Mutating a minibinder against Stage V sporulation protein T

Our target is Stage V sporulation protein T from Oscillospiraceae.

Target sequence: MGDLSDFAGQLCESIYKNTGHLAAISDRDTVIALSGGHRRELGDKRVSNALEQLMEQRKSYRYAPGGQPVPVVDGSDHHTVGVAAPILAEGDVLGSVVLVTQADEPPLSEDDQKLAQTIASFLGRQMES

Starting binder: SEEEIEKEIKKLKNKLKFMKQFLEFLKELLKEVEELLEKLKDDEEKEEIKEKLKIIKSYVKVFIDLVEAYIKYLKRKIKELKIELKKKKKKKKN

Computed backbone of the complex, before any changes:
């Protein structure tokens, strides 16, 4: 994950600029980058227990209306996981790419889920030998 | 060791070459998507296709930015390793 942090903030800002989606990147434990100026609320904070469990499933996740919302950080209900894609290298979970939703936002699309998964797969491949 | 540094430089140079080729592919893809959107801008019957192309355009732009940032990182890392290698060669001669 050391190489990832070098440009994680630039990636989050690119996602926001080009798609309009708030984005976060985490390692296994911590939100390490954010877009949209939300650094005070989420930056450097521990990922929620639910987000950690999503990463361990080694599958991408997309929130569907009617389901249980997943906060990005425990105790913060304003920022929920709209999409999460785990970053995997040689089967190990290194972190996640998260598209963040706020209250009253429509759910993210399957295309958004594919974007996050593709970014996460690219990042994971670059960290393999 | 000098051999380990030399091997790492070669590995990073190969990655850099591949990433530059990938960036050129992404830029060509963006150009093609933009040309298609221009052709379809007044075509009211193809709104669904236009929406998908706009999404693809946005995603390709994210990847262009990502790959450009990674290329800058690779160039910086190679430069740092070359400086370290040069210092080790000087110490052996002294």
């Amino acid at each position: 994950m050391g190489d990832l942090s070098d440009f994680a903030g630039q990636l989050c800002e690119s996602i926001y600029k080009n798609t309009g989606h708030l984005a976060a990147i985490s390692d296994r434990d911590t939100v390490i980058a954010l877009s949209g100026g939300h650094r005070r609320e989420l930056g450097d904070k521990r990922v929620s227990n639910a987000l950690e469990q999503l990463m361990e499933q080694r599958k991408s996740y997309r929130y569907a209306p009617g389901g249980q919302p997943v906060p990005v950080v425990d105790g913060s209900d304003h920022h929920t996981v709209g999409v999460a894609a785990p970053i995997l290298a040689e089967g190990d979970v290194l972190g996640s790419v998260v598209l963040v939703t706020q209250a009253d936002e429509p759910p993210l699309s399957e295309d958004d889920q594919k974007l996050a998964q593709t970014i996460a797969s690219f990042l994971g491949r670059q960290m393999e030998s | 060791s000098e051999e380990e540094i030399e091997k790492e430089i070669k590995k990073l140079k190969n990655k850099l070459k591949f990433m530059k080729q990938f960036l050129e592919f992404l830029k060509e893809l963006l150009k093609e998507v933009e040309e298609l959107l221009e052709k379809l801008k007044d075509d009211e019957e193809k709104e669904e296709i236009k929406e998908k192309l706009k999404i693809i355009k946005s995603y390709v732009k994210v990847f262009i930015d990502l790959v450009e940032a990674y290329i800058k990182y690779l160039k910086r890392k190679i430069k740092e390793l070359k400086i370290e290698l040069k210092k080790k060669k000087k110490k052996k001669k002294n």

Every structure and outcome here is a computed prediction, and none rests on a binding measurement.

We begin with Y59D. The binder's Tyr59, on its second helix, lies against the target's Thr19, Asp111 and Leu115 and hydrogen-bonds with Asp111 and Asp112. The mutant ranks worse than the start. Asp59 keeps only the Leu115 contact, and its negative charge probably suits the two target aspartates poorly.

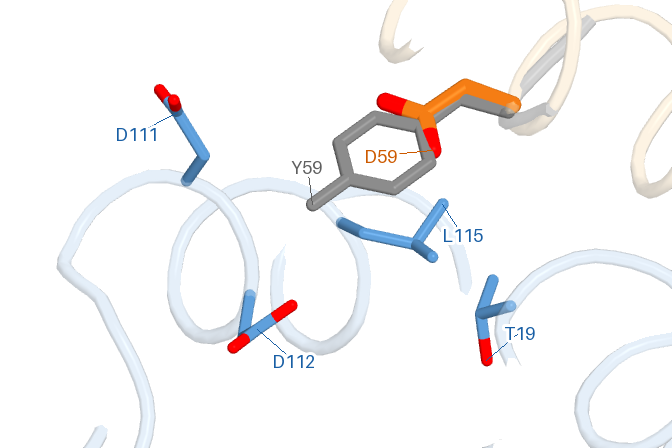
Y59D beside target Thr19, Asp111, Asp112 and Leu115, with the old side chain gray, the new one orange and target residues blue. Here and below, any dashes link polar atoms that lie close in one sampled model; some don't hold up in repeat predictions, and the text doesn't count them.

Next is K61N/F63L. Binder Lys61 rests on target Asn18, and Phe63 on target Thr118, Ile119 and Phe122. By the model, this pair is less likely to bind. Asn61 still meets Asn18, but Leu63 merely grazes Thr118, so lost hydrophobic packing is a plausible cause, though neither mutation is tested alone.

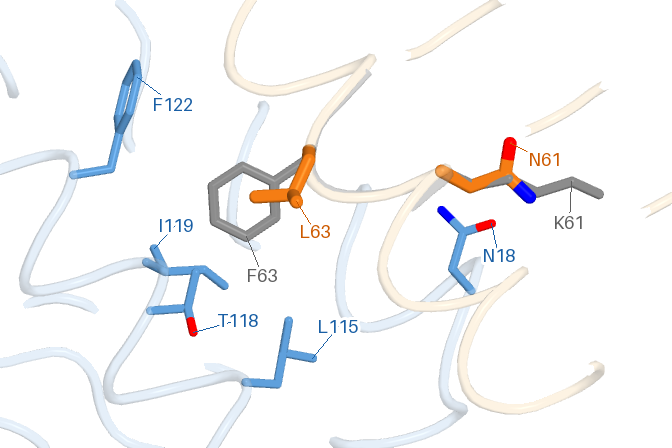
K61N/F63L near target Asn18, Thr118, Ile119 and Phe122.

With Y59H we return to the tyrosine that hydrogen-bonds with target Asp111 and Asp112. The design ranks better and becomes the running best. His59 gives up those bonds but still packs against Asp111 and Leu115, and binder Ile55 now reaches Asp111. Perhaps a smaller ring without negative charge settles more easily beside this acidic patch.

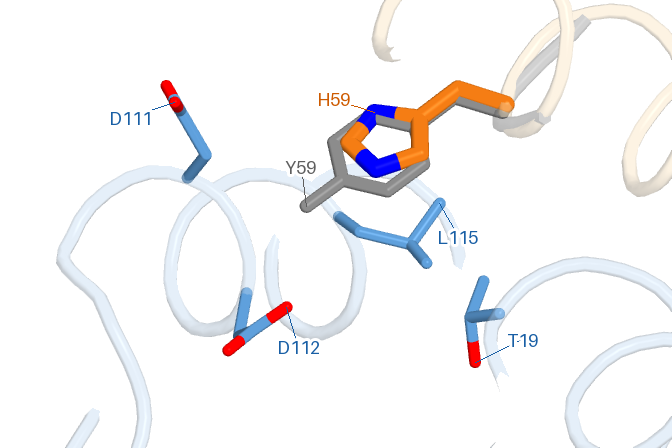
Y59H with target Thr19, Asp111, Asp112 and Leu115.

Carrying His59 forward, we come to I55M/L66V/V67F/Y70F. Binder Ile55 touches target Asp111, while Leu66, Tyr70 and, faintly, Val67 share a target surface made of Phe7, Leu11, Phe122 and Gln126. The result ranks far worse. Most contacts persist, but Val66 loses Phe7, and binder Phe63 loses Phe122. The shorter side chain at 66 may contribute, but four simultaneous mutations leave that open.

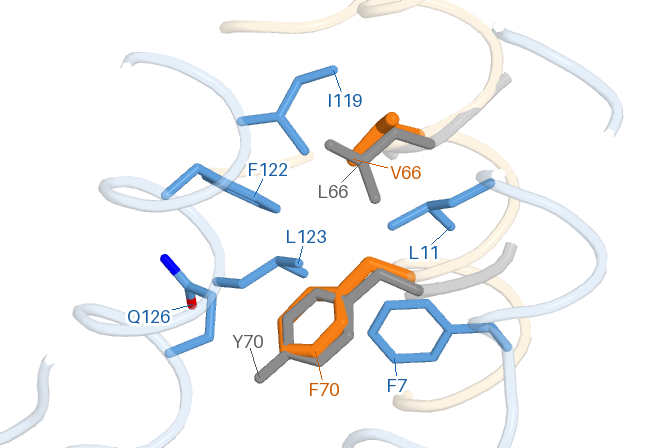
L66V/Y70F facing target Phe7, Leu11, Phe122 and Gln126.

Now consider K15R/V62S. Lys15, on the binder's first helix, hydrogen-bonds to the backbone of target Gln126, and Val62 sits against target Ile15 and Asn18. The model finds this design far less likely to bind and cannot place it reliably. One possibility is that small, polar serine is a poor partner for Ile15.

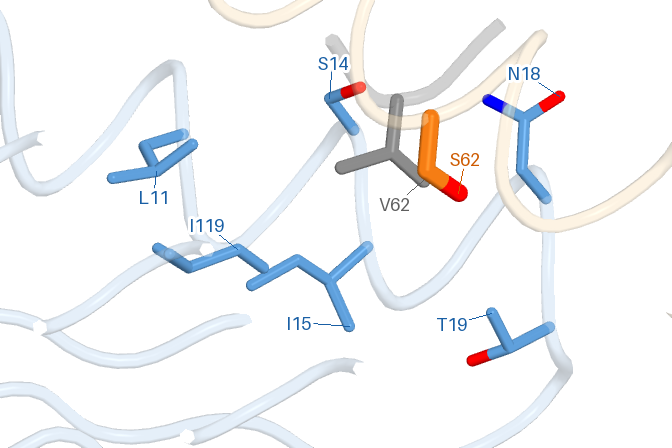
V62S among target Leu11, Ser14, Ile15 and Asn18.

Then comes D65L/Y70H. Binder Asp65 hydrogen-bonds to target Ser14 and Asn18 and forms a salt bridge with Lys17, while Tyr70 leans on target Phe7 and Gln126. This ranks far worse, with no trustworthy complex to inspect. Leucine cannot make those polar bonds, and histidine offers less hydrophobic surface, so either could be responsible.

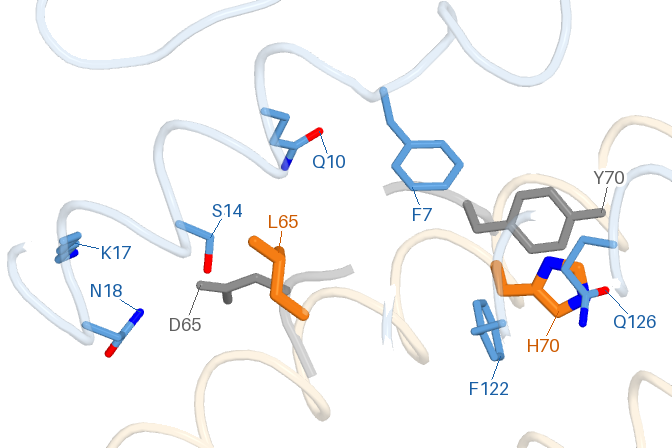
D65L/Y70H with target Phe7, Ser14, Lys17, Asn18 and Gln126.

In K11Q/K15A/F22M/K61R, binder Lys11 starts out brushing target Glu128 and Ser129, and Phe22 brushing Phe122. Lys15 bonds to target Gln126, and Lys61 lies on Asn18. The combination ranks worse. Positions 11, 15 and 22 lose steady contact, and Arg61 only skims target Ser14 and Asn18, suggesting that several peripheral losses add up.

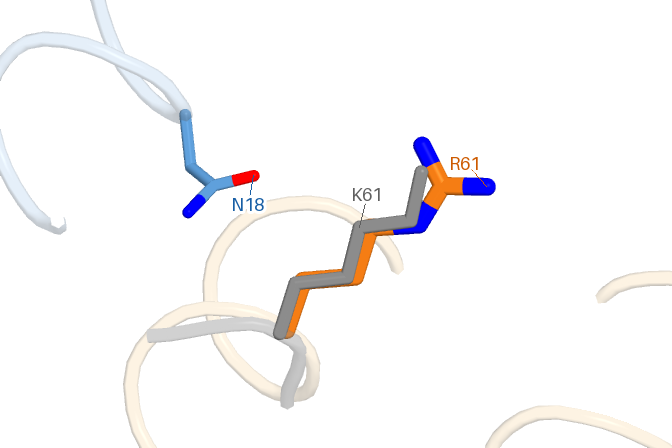
K61R beside target Asn18.

The next step is S58P/L66I. Binder Ser58 lightly touches target Asn18 and Thr19, and Leu66 nestles among target Phe7, Leu11 and Phe122. Binding is less likely, by the model. Yet Pro58 packs against Asn18 and Ile66 adds target Ile119, so the contacts don't explain it. Proline's tendency to disrupt helices might.

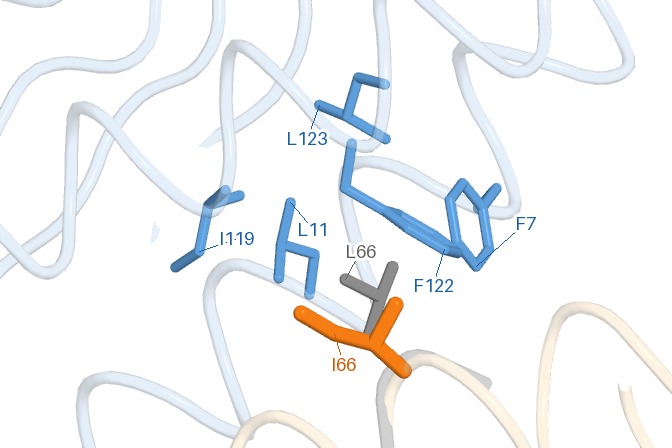
L66I among target Phe7, Leu11, Ile119 and Phe122.

K15R/S58A revisits the lysine bonded to target Gln126 and the serine near target Asn18 and Thr19. It ranks about the same, and the running best stays. Arg15 preserves the backbone bond, and Ala58 grazes Asn18. Since arginine is tolerated here, V62S looks the likelier cause of the drop with K15R/V62S.

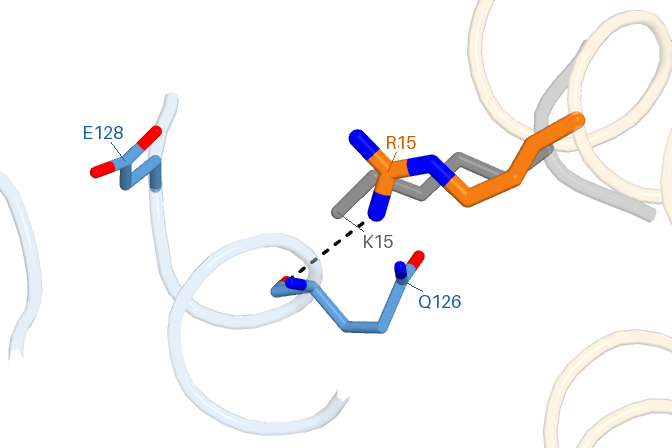
K15R beside target Gln126 and Glu128.

Now take K15F/K52R/V67Q/Y73H. Binder Lys15 bonds to target Gln126, Lys52 pairs with Asp111, Val67 grazes Phe122, and Tyr73 rests on Asp3. This design ranks far worse. Arg52 keeps the salt bridge, and His73 finds target Asp6 and Phe7. But Phe15 cannot donate the lysine's hydrogen bond, and polar Gln67 lies on hydrophobic Phe122, both possible costs.

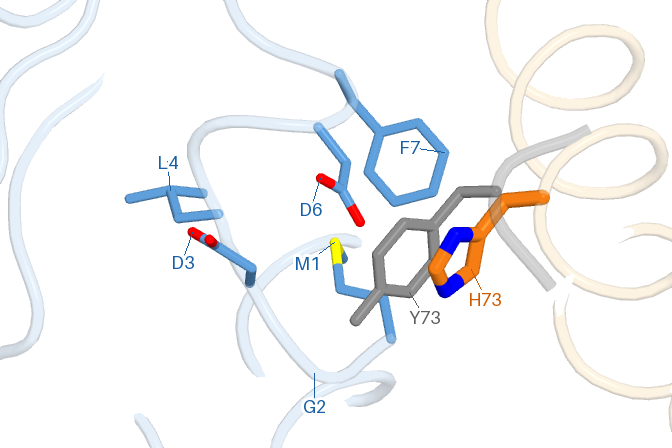
Y73H near target Asp3, Asp6 and Phe7.

V62L/D65S changes the valine on target Ile15 and Asn18 and the aspartate bonded to target Ser14, Lys17 and Asn18. The model rates it far less likely to bind and gives no dependable placement. The site may need valine's particular shape, aspartate's charge, or both.

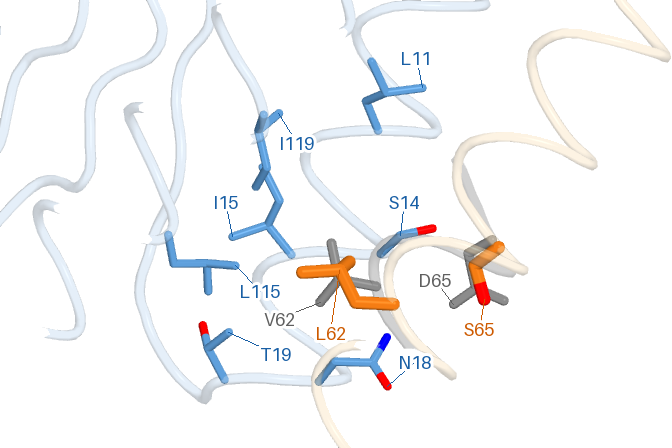
V62L/D65S facing target Ser14, Ile15 and Asn18.

K15L alone replaces the lysine that bonds to the backbone of target Gln126. It ranks worse. Leu15 scarcely reaches Gln126, and binder Phe63 slips off target Phe122. Together with the arginine result, this suggests a preference for a long, positively charged hydrogen-bond donor.

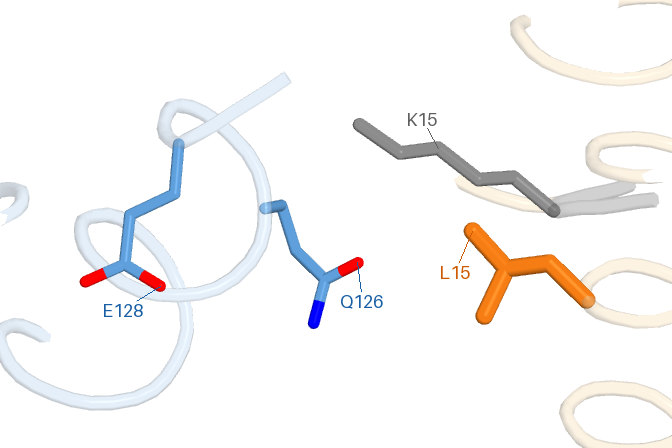
K15L beside target Gln126 and Glu128.

Another single mutation, Y70D, replaces the ring lying on target Phe7 and Gln126. By the model, binding becomes far less likely. Asp70 touches target Phe122 and Gln126 but loses Phe7, and binder Lys15 loses its backbone bond. A short, charged side chain probably fits badly between two phenylalanines.

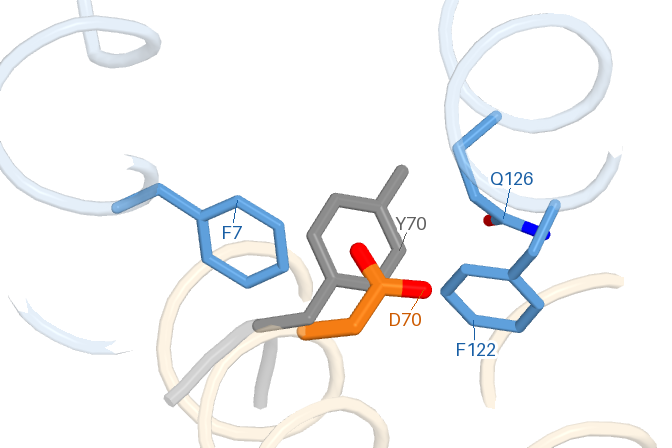
Y70D with target Phe7, Phe122 and Gln126.

K52Q/I55H alters two partners of target Asp111: Lys52 forms the salt bridge, and Ile55 packs alongside. The pair ranks far worse. Gln52 makes no lasting contact and His55 hardly meets Asp111, so holding that aspartate appears to matter, though we cannot divide the effect between the two.

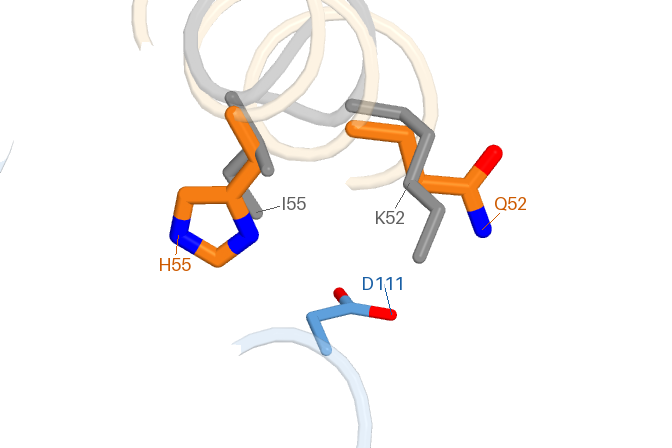
K52Q/I55H around target Asp111.

With K15Y/F63H, we change the donor to target Gln126 and the ring on target Thr118, Ile119 and Phe122. This also ranks far worse. Tyr15 has no stable partner, and His63 retains only Thr118. The lost bond and the lost hydrophobic packing may both count.

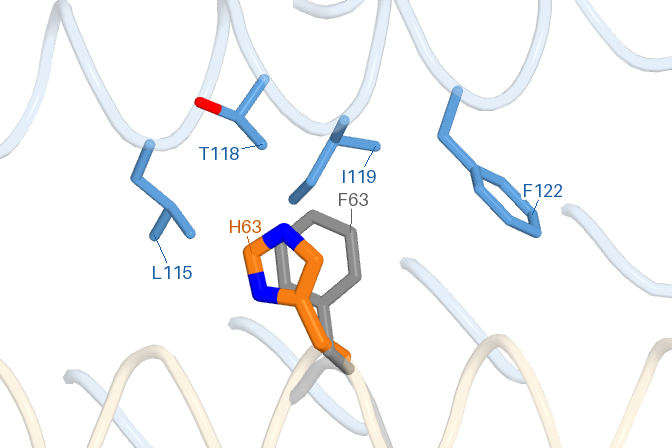
F63H near target Leu115, Thr118, Ile119 and Phe122.

Next comes M19L/L66W/Y70T/Y73K. Binder Met19 touches target Phe122, Leu66 and Tyr70 cover the surface around target Phe7, and Tyr73 meets target Asp3. The model considers this far less likely to bind and finds no convincing arrangement. Bulky tryptophan may crowd the site, but that is a guess among four mutations.

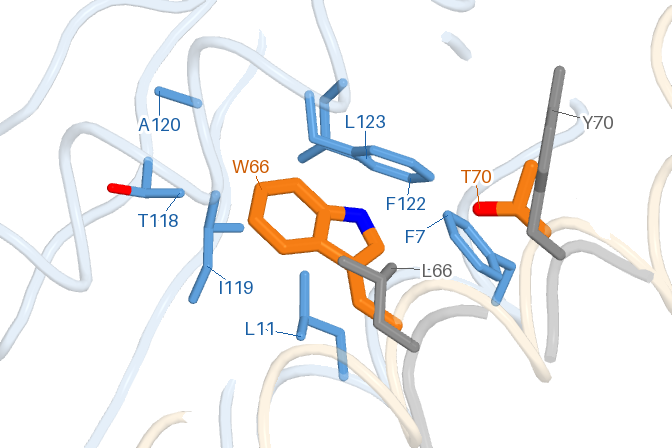
L66W/Y70T, laid onto the earlier design's pose, with target Phe7, Leu11, Ile119 and Phe122.

In K7A/L66M, binder Lys7 has no regular target contact, while Leu66 touches target Phe7, Leu11 and Phe122. This ranks better, and both mutations join the running best. Met66 keeps those partners and adds target Ile119. Binder Val67 and Tyr70 now pack against Phe122, while Phe63 leaves Ile119 and Phe122. Ala7 stays out of contact, so methionine's flexible reach is the likelier explanation, although alanine could help the helix.

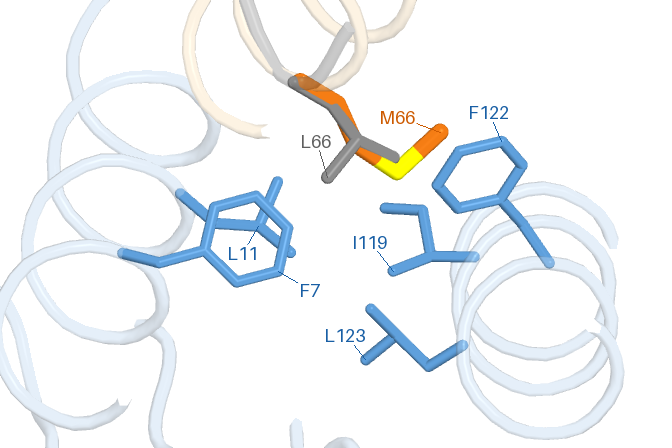
L66M among target Phe7, Leu11, Ile119 and Phe122.

On that background comes M19N/F63L/A69L/Y70M. Binder Met19 touches target Phe122, Phe63 now sits on Leu115 and Thr118, Ala69 meets Phe7 and Gln10, and Tyr70 spans Phe7, Phe122 and Gln126. By the model, this design is more likely to bind, and all four mutations are kept. Asn19 adds a hydrogen bond to Gln126, Leu69 extends to target Leu11, Met70 preserves the tyrosine's packing, and Leu63 retains Thr118. Binder Lys15 gains a bond to the backbone of target Glu128, while Met66 loses Phe7. The added packing and bonds may explain the gain, but no mutation is isolated. Notice that F63L earlier belonged to a pair that ranked worse; it may be tolerated now because Met66 covers Ile119 and Phe122.

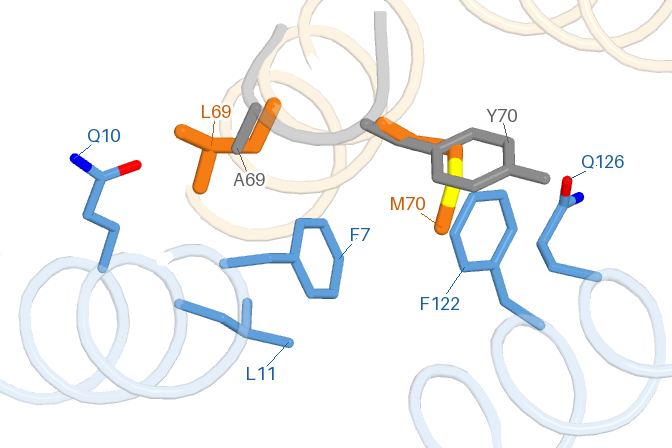
A69L/Y70M with target Phe7, Gln10, Leu11, Phe122 and Gln126.

That design is the best overall. It carries K7A/M19N/Y59H/F63L/L66M/A69L/Y70M, ranks far better than the start, and has a confidently predicted interface.

Final binder: SEEEIEAEIKKLKNKLKFNKQFLEFLKELLKEVEELLEKLKDDEEKEEIKEKLKIIKSHVKVLIDMVELMIKYLKRKIKELKIELKKKKKKKKN

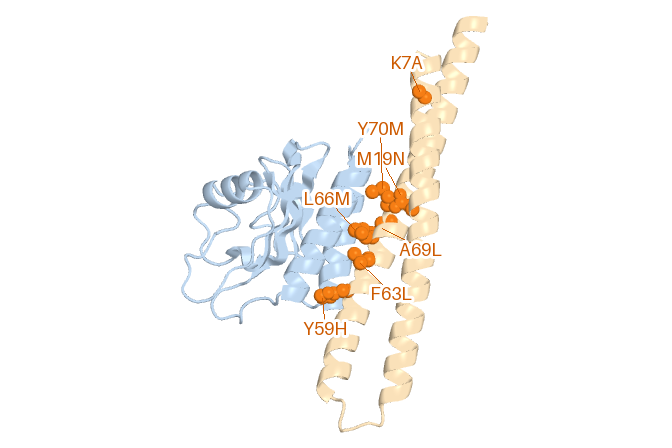
The final complex, with the target pale blue, the binder pale orange and side chains that differ from the start as orange spheres.

So what does this target want? The predictions favor flexible hydrophobic side chains over its Phe7, Leu11, Ile119 and Phe122, supplied here by binder Met66, Leu69 and Met70, with Phe22, Leu63 and Val67 alongside. They favor keeping compact Val62 against target Ile15, and Asp65 bonded to target Ser14. At the target's acidic Asp111, they favor binder Lys52, Ile55 and His59. Near target Gln126, they favor lysine or arginine at binder position 15, with Asn19 offering another hydrogen bond.

The clearest things to avoid, each predicted from a single binder mutation, are aspartate at 59 or 70 and leucine at 15. Combined mutations argue more tentatively against proline at 58, valine or tryptophan at 66, and replacing Val62 or Asp65 or removing the positive charge at 52.